Nanobody recognition of a bacterial DUF2185 protein

The target is a bacterial protein containing a DUF2185 domain, and the binder is a nanobody.

Target sequence: MFGIFKKKEVEWPFDQPKNCAVFTIRQIIEGECPIQVVYHDLEDDGWQFVSNIEYTMEDAKLVGFEEITKIDPTVFEVAKIEPGYHAWRNKVGDKWTITKTPNNWGQIRVMSSKASQIEK

Starting nanobody sequence: EVQLVESGGGLVQPGGSLRLSCAASGFTFSFYAMSWVRQAPGKGLEWIGRININGRTKYNPSLESLVTISRDNSKNTLYLQMNSLRAEDTATYYCARRSGFFPGAPDYNGEEVWGQGTTVTVSS

Here is the predicted structure of the unmutated complex.
């Protein structure tokens, strides 16, 4: 039980609504492996919930944000990570380690960099 | 082969409206945020806005009142609606698949991809 159990209702701490789609992998949905890595994406404020296994794009799934939190409520512990960061752990029960996600992933063209810089 | 093909450009009078389309193929469209960018003759690139996988949009504040981005994942198509067009909106309009990443998936291609563009001319 997390520190919110003093209330009858759970406050939603993420920056995207409960009904947003988030990325995960089939293996997590089917219970083959736990959530070990949580990404908060810089480009679109998105969220990814994955594991330290080898997977491919065939394994990629979009699921509801609330659904993934019911699979493993400990992801609430990392709801405050900033866009462009990820949280990881070696196993369930370990403390999460917060690490900056390299910002050069997917960056390939000057035009793209300029467009991203004027986003605000 | 990843492809983005813009269409719907042309000549339009000031005050008019225009809807641009971007047909996507060769990738799972619903997995990517998409954006529109324009380039006026002799000018640099100007970001218009993006739409994420959830359909939520973010716009260049200077254009927010004039544009609407939407997507239809069932048709693999991105749209740009433009209203109250002015001569300064004359430009080539590009759609782009936003760069992204899905770490741990060695077959993920997160490179940003651009279309060839469609030209909009706003003139009396």
């Amino acid at each position: 039980m997390f520190g919110i159990f003093k209330k009858k209702e759970v406050e939603w701490p993420f920056d995207q609504p409960k009904n947003c789609a988030v990325f995960t992998i089939r293996q997590i949905i089917e219970g083959e492996c736990p959530i070990q890595v949580v990404y908060h994406d810089l480009e679109d404020d998105g969220w990814q919930f994955v594991s330290n296994i080898e997977y491919t794009m065939e394994d990629a799934k979009l699921v509801g944000f609330e659904e993934i939190t019911k699979i493993d409520p400990t992801v609430f512990e990392v709801a405050k990570i900033e866009p462009g960061y990820h949280a990881w752990r070696n196993k369930v029960g370990d403390k999460w380690t917060i690490t900056k996600t390299p910002n050069n992933w997917g960056q390939i063209r000057v035009m793209s960099s300029k467009a991203s810089q004027i986003e605000k | 082969e990843v492809q983005l093909v813009e269409s719907g450009g042309g000549l339009v009078q000031p005050g008019g409206s225009l809807r641009l389309s971007c047909a996507a193929s060769g990738f799972t469209f619903s997995f990517y945020a998409m954006s529109w960018v324009r380039q006026a003759p002799g000018k640099g690139l100007e970001w218009i806005g993006r739409i994420n996988i959830n359909g939520r949009t973010k716009y260049n504040p200077s254009l927010e009142s004039l544009v609407t981005i939407s997507r239809d994942n069932s048709k693999n198509t991105l749209y740009l609606q433009m209203n109250s067009l002015r001569a300064e909106d004359t430009a080539t309009y590009y759609c782009a698949r936003r760069s992204g990443f899905f770490p741990g998936a060695p077959d993920y291609n997160g490179e940003e991809v651009w279309g060839q563009g469609t030209t909009v001319t706003v003139s009396s």

The target's site combines a hydrophobic patch, including F23, Y55, M57, A60 and L62, with an acidic stretch formed by D41, E43, D44 and D45. All three binding loops of the nanobody, CDR1 to CDR3, reach it. Numbering runs sequentially along each chain and follows no antibody scheme. Every structure and binding outcome here is computed rather than measured. Each mutant is made from and compared with the working design, the best sequence up to that point.

The first mutant, I53E with D107Y, shows a large loss of predicted affinity. In the starting binder, I53 of CDR2 rests on target F23, while D107 of CDR3 lies against target T56 and M57 and hydrogen-bonds to the M57 backbone. The mutant cannot be placed reliably on the target. A charge beside F23 or the loss of the aspartate's bond could be responsible.

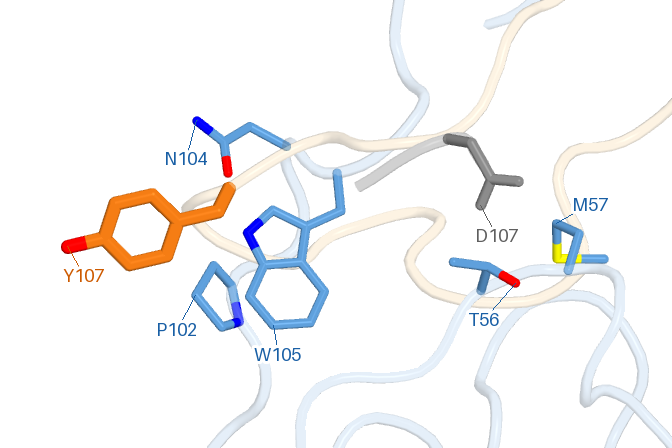
D107Y is overlaid on the earlier pose near target T56, M57 and W105, with the old side chain gray, the new one orange and target residues blue. These views use one predicted model apiece and draw its polar contacts as dashes; the text follows the consensus of the predictions, so the two can differ.

Combining F31I, R50K and R98Y is predicted to be strongly unfavorable. Binder F31, in CDR1, ordinarily covers target F23, A60 and L62, while R50 in CDR2 and R98 in CDR3 form salt bridges to target D45 and E43, respectively. No dependable complex emerges, and the cost cannot be divided among the changes.

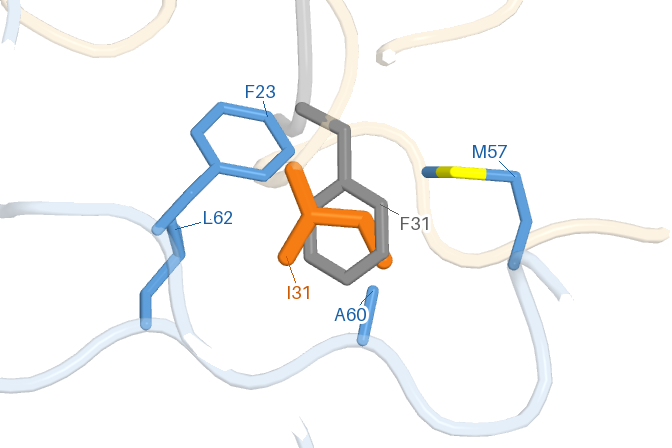
F31I is shown with target F23, M57, A60 and L62.

The form carrying N54G and S99N is expected to grip the target far less tightly. Binder N54, in CDR2, sits against target C20 and A21 and bonds to the A21 backbone, whereas S99, in CDR3, has no lasting contact. Glycine cannot supply that side-chain bond, a plausible cause, although the mutant's placement is too uncertain to tell.

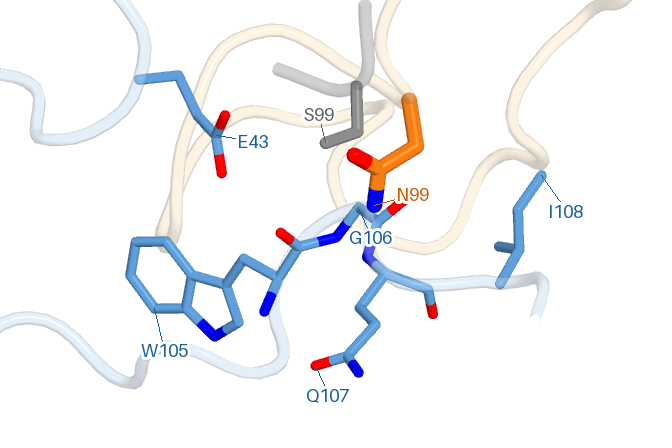
S99N is overlaid on the earlier pose near target E43, W105 and Q107.

If you make A33S in CDR1, predicted binding goes up. The alanine only grazes target D44, but the serine hydrogen-bonds to it, and the binder shifts position. A small hydroxyl donor appears to suit this acidic neighbor. A33S enters the working design.

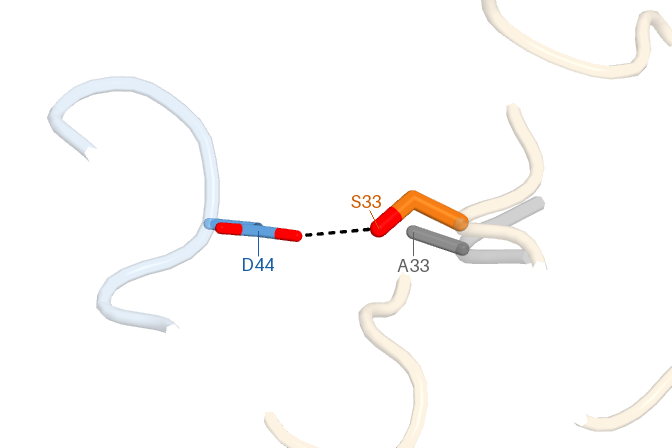
A33S is shown beside target D44.

The mutant Y108V, in CDR3, loses predicted affinity. The tyrosine merely brushes target M57, and the valine holds no stable contact as the binder moves. So faint a starting contact does not readily explain the loss.

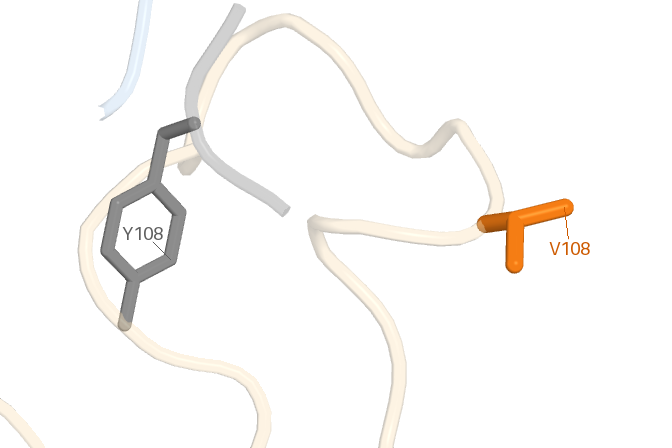
Y108V is shown with the old binder overlaid on the new pose and no target residue close enough to draw.

Together, R50K, F102L and P103R are computed to be favorable. In CDR3, binder P103 touches only target Y39. Arginine keeps that contact, adds a salt bridge to target D41, and bonds through its backbone to target Q48 and Y55, perhaps helped by the amide hydrogen that proline lacks. Binder L102 retains most of the phenylalanine's hydrophobic partners. Binder K50 gives up the bridge to target D45, which binder R56 takes over in the shifted complex, and S33 loses its bond to target D44. Position 103 seems the likeliest source of the gain, but it is not isolated here. All three changes are carried forward.

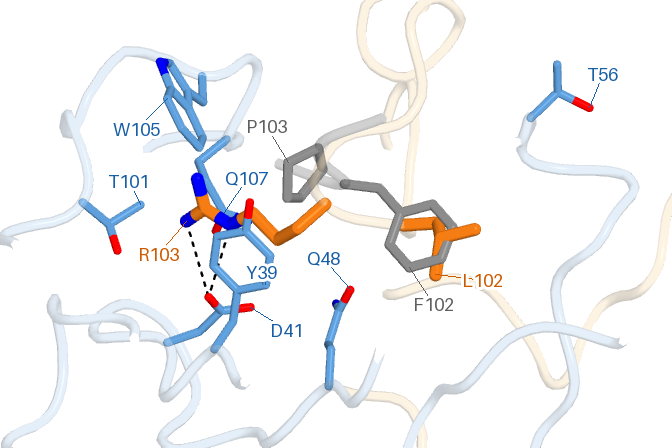
F102L and P103R are shown with target Y39, D41, Q48 and W105.

The form with N52K, S99R and G100S is predicted to hold the target much more loosely. In CDR2, K52 replaces a light touch on target D44 with a salt bridge to D45. In CDR3, R99 hardly reaches the target, and S100 meets target F23. Meanwhile, binder N54 loses its bond to target A21, R98 its bridge to E43, and F101 its contact with F23. The new ion pair apparently cannot repay these losses.

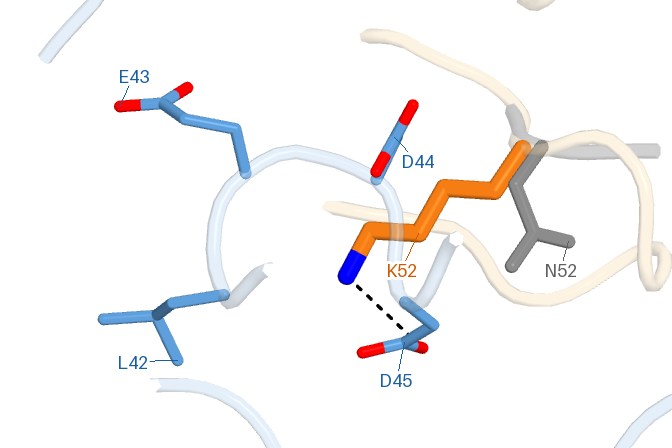
N52K is shown near target E43, D44 and D45, with the old binder overlaid on the new pose.

If you make K50Y and N54W in CDR2, modelled binding falls sharply. Y50 finds target W105, while W54 lies on target F23 and D44 in place of the asparagine's bond to A21. The binder shifts, and its F31 leaves target F23 and L62. The bulky indole may compete for a surface that F31 already serves.

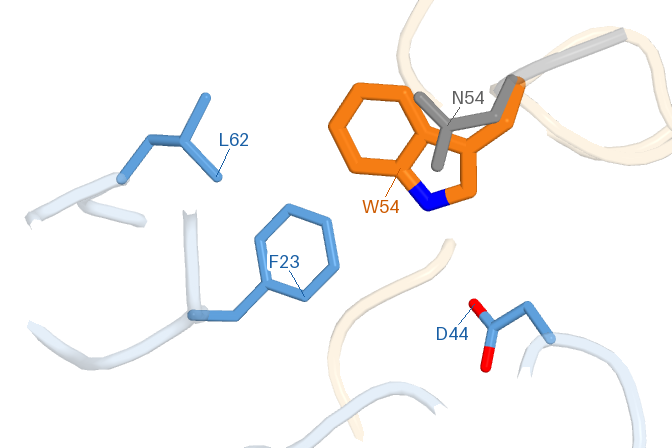
N54W is shown near target F23, D44 and L62, with the old binder overlaid on the new pose.

N52Y alone brings a loss of predicted affinity. Where the asparagine skims target D44, the tyrosine presses against E43 and D44 and bonds to the E43 backbone. However, nearby binder N54 loses its hold on target C20 and A21, suggesting that the larger residue gains its contacts at its neighbor's expense.

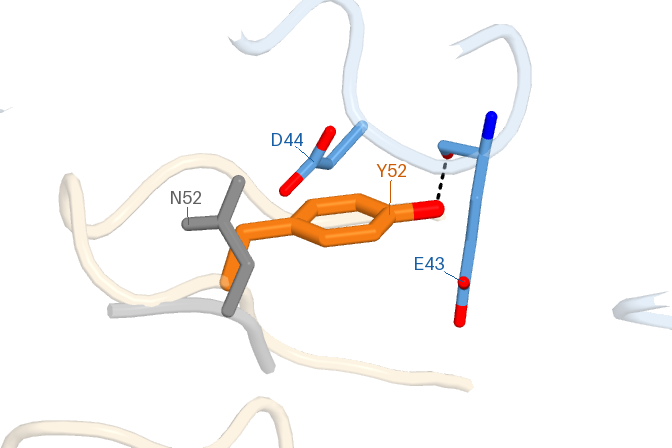
N52Y is shown beside target E43 and D44.

The CDR3 pair G100A and R103K is unfavorable in the prediction. Alanine, like glycine, scarcely meets target M57. Lysine preserves the arginine's contacts and adds others, including a salt bridge to target E43. Yet binder R98 loses its own bridge to E43, and binder F101 leaves target M57 and A60. The lysine may compete with R98, or the added methyl may disturb the loop.

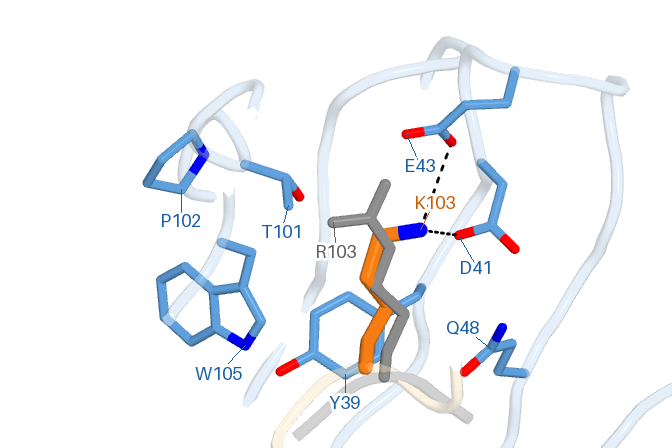
R103K is shown with target Y39, D41, E43 and Q48.

With L102Y and A105L in CDR3, the binder is expected to grip less tightly. Y102 leaves the hydrophobic patch and hydrogen-bonds to target D41, while L105 contacts target Y39 instead of the alanine's partners, Y55 and T56. Binder R103 loses both Y39 and D41, so the loop appears to have slipped out of register.

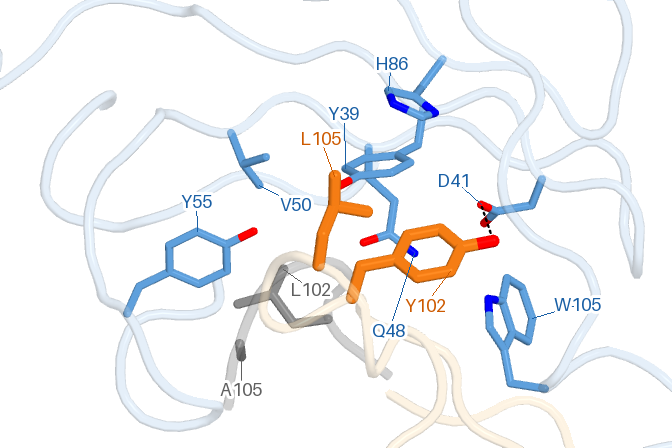
L102Y and A105L are shown with target Y39, D41, Q48 and Y55.

If you make N52H, N54Y and E112M, predicted binding drops steeply. In CDR2, H52 makes only glancing contacts, and Y54 keeps target C20 but lacks the bond to A21. In CDR3, M112 exchanges a hydrogen bond to target S113 for contact with I108. The binder moves, and its I53 leaves target F23. Disruption of CDR2 is a reasonable inference, though no single change is isolated.

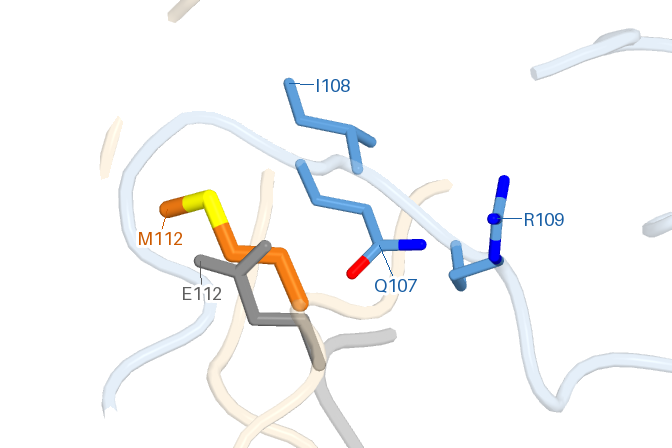
E112M is shown near target Q107, I108 and R109, with the old binder overlaid on the new pose.

The single mutant R103L loses predicted affinity. Leucine touches only target Y55, without the salt bridge to D41 or the backbone bonds to Q48 and Y55. Binder L102 also slips off target Y55 and A60. This supports the idea that the arginine helps hold CDR3 in place.

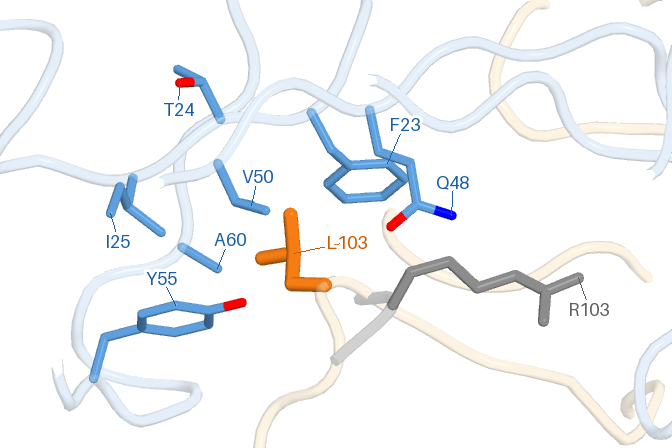
R103L is shown with target F23, Q48, Y55 and A60.

K50R with Y108S is predicted to be highly favorable. The restored arginine bridges to target D45, lies against D44 and bonds to the backbone of E43, a residue that lysine only grazes. Binder S108 trades the tyrosine's contact with target Q107 for one with M57, and bonds through its backbone to target W105. As the complex adjusts, binder S33 regains target D44. The broad guanidinium group probably suits the acidic stretch, but either change may contribute. Both join the working design.

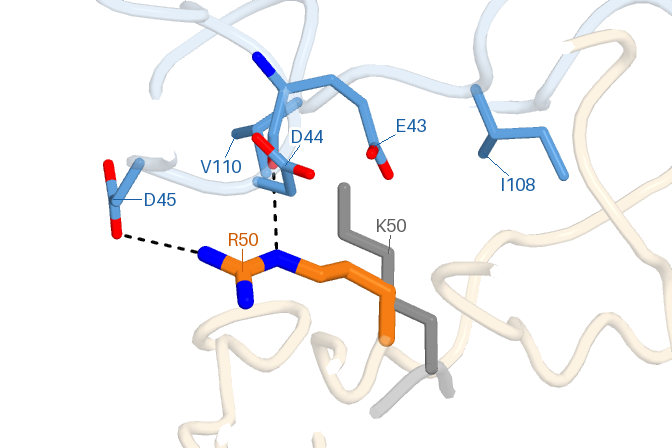
K50R is shown with target E43, D44 and D45.

The form bearing R98N, F101Y and N109L, all in CDR3, is predicted to grip about as tightly as before. N98 forfeits salt bridges to target D41, E43 and D44. Y101 keeps the ring's contacts with target F23, M57 and A60 and adds a bond to the M57 backbone, while L109 replaces a hydrogen bond to target W105 with packing. Gains may offset losses, or the bridges may be worth less than they appear. The working design is unchanged.

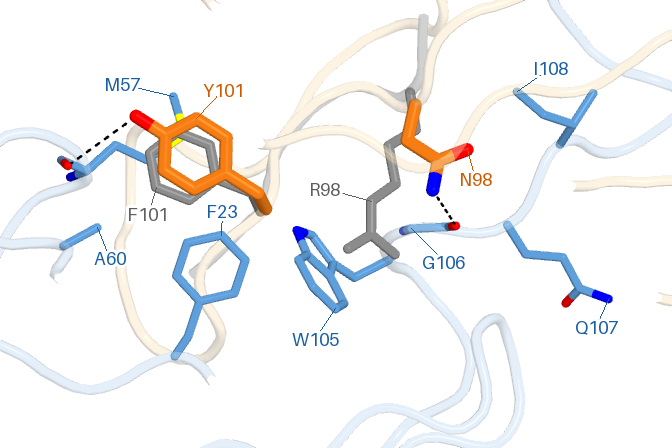
F101Y and R98N are shown with target F23, M57, A60, W105 and I108.

The best design of the series carries A33S, F102L, P103R and Y108S, and its predicted binding is far better than that of the start.

Final nanobody sequence: EVQLVESGGGLVQPGGSLRLSCAASGFTFSFYSMSWVRQAPGKGLEWIGRININGRTKYNPSLESLVTISRDNSKNTLYLQMNSLRAEDTATYYCARRSGFLRGAPDSNGEEVWGQGTTVTVSS

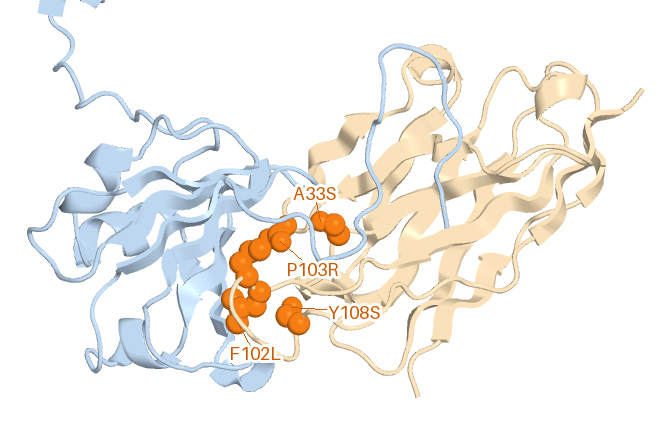
The final complex is shown with the target pale blue, the binder pale orange and side chains that differ from the start as orange spheres.

The predictions favor a binder that serves both parts of the site. Hydrophobic side chains at binder positions 31, 53, 101 and 102 cover the patch around target F23. Arginines at 50 and 103 and a small hydrogen-bond donor at 33 meet the acidic stretch. Binder R98 joins them, although it is replaceable in one combination. Compact polar residues, binder N54 and D107, bond to the target backbone at A21 and M57, and serine at 108 is favored alongside R50.

The predictions disfavor larger residues at binder position 52 and leucine at 103. They also disfavor combinations that replace N54, put a charge at 53 or put tyrosine at 102. Against this target, a new contact is seldom expected to help when it pulls neighboring residues from their partners.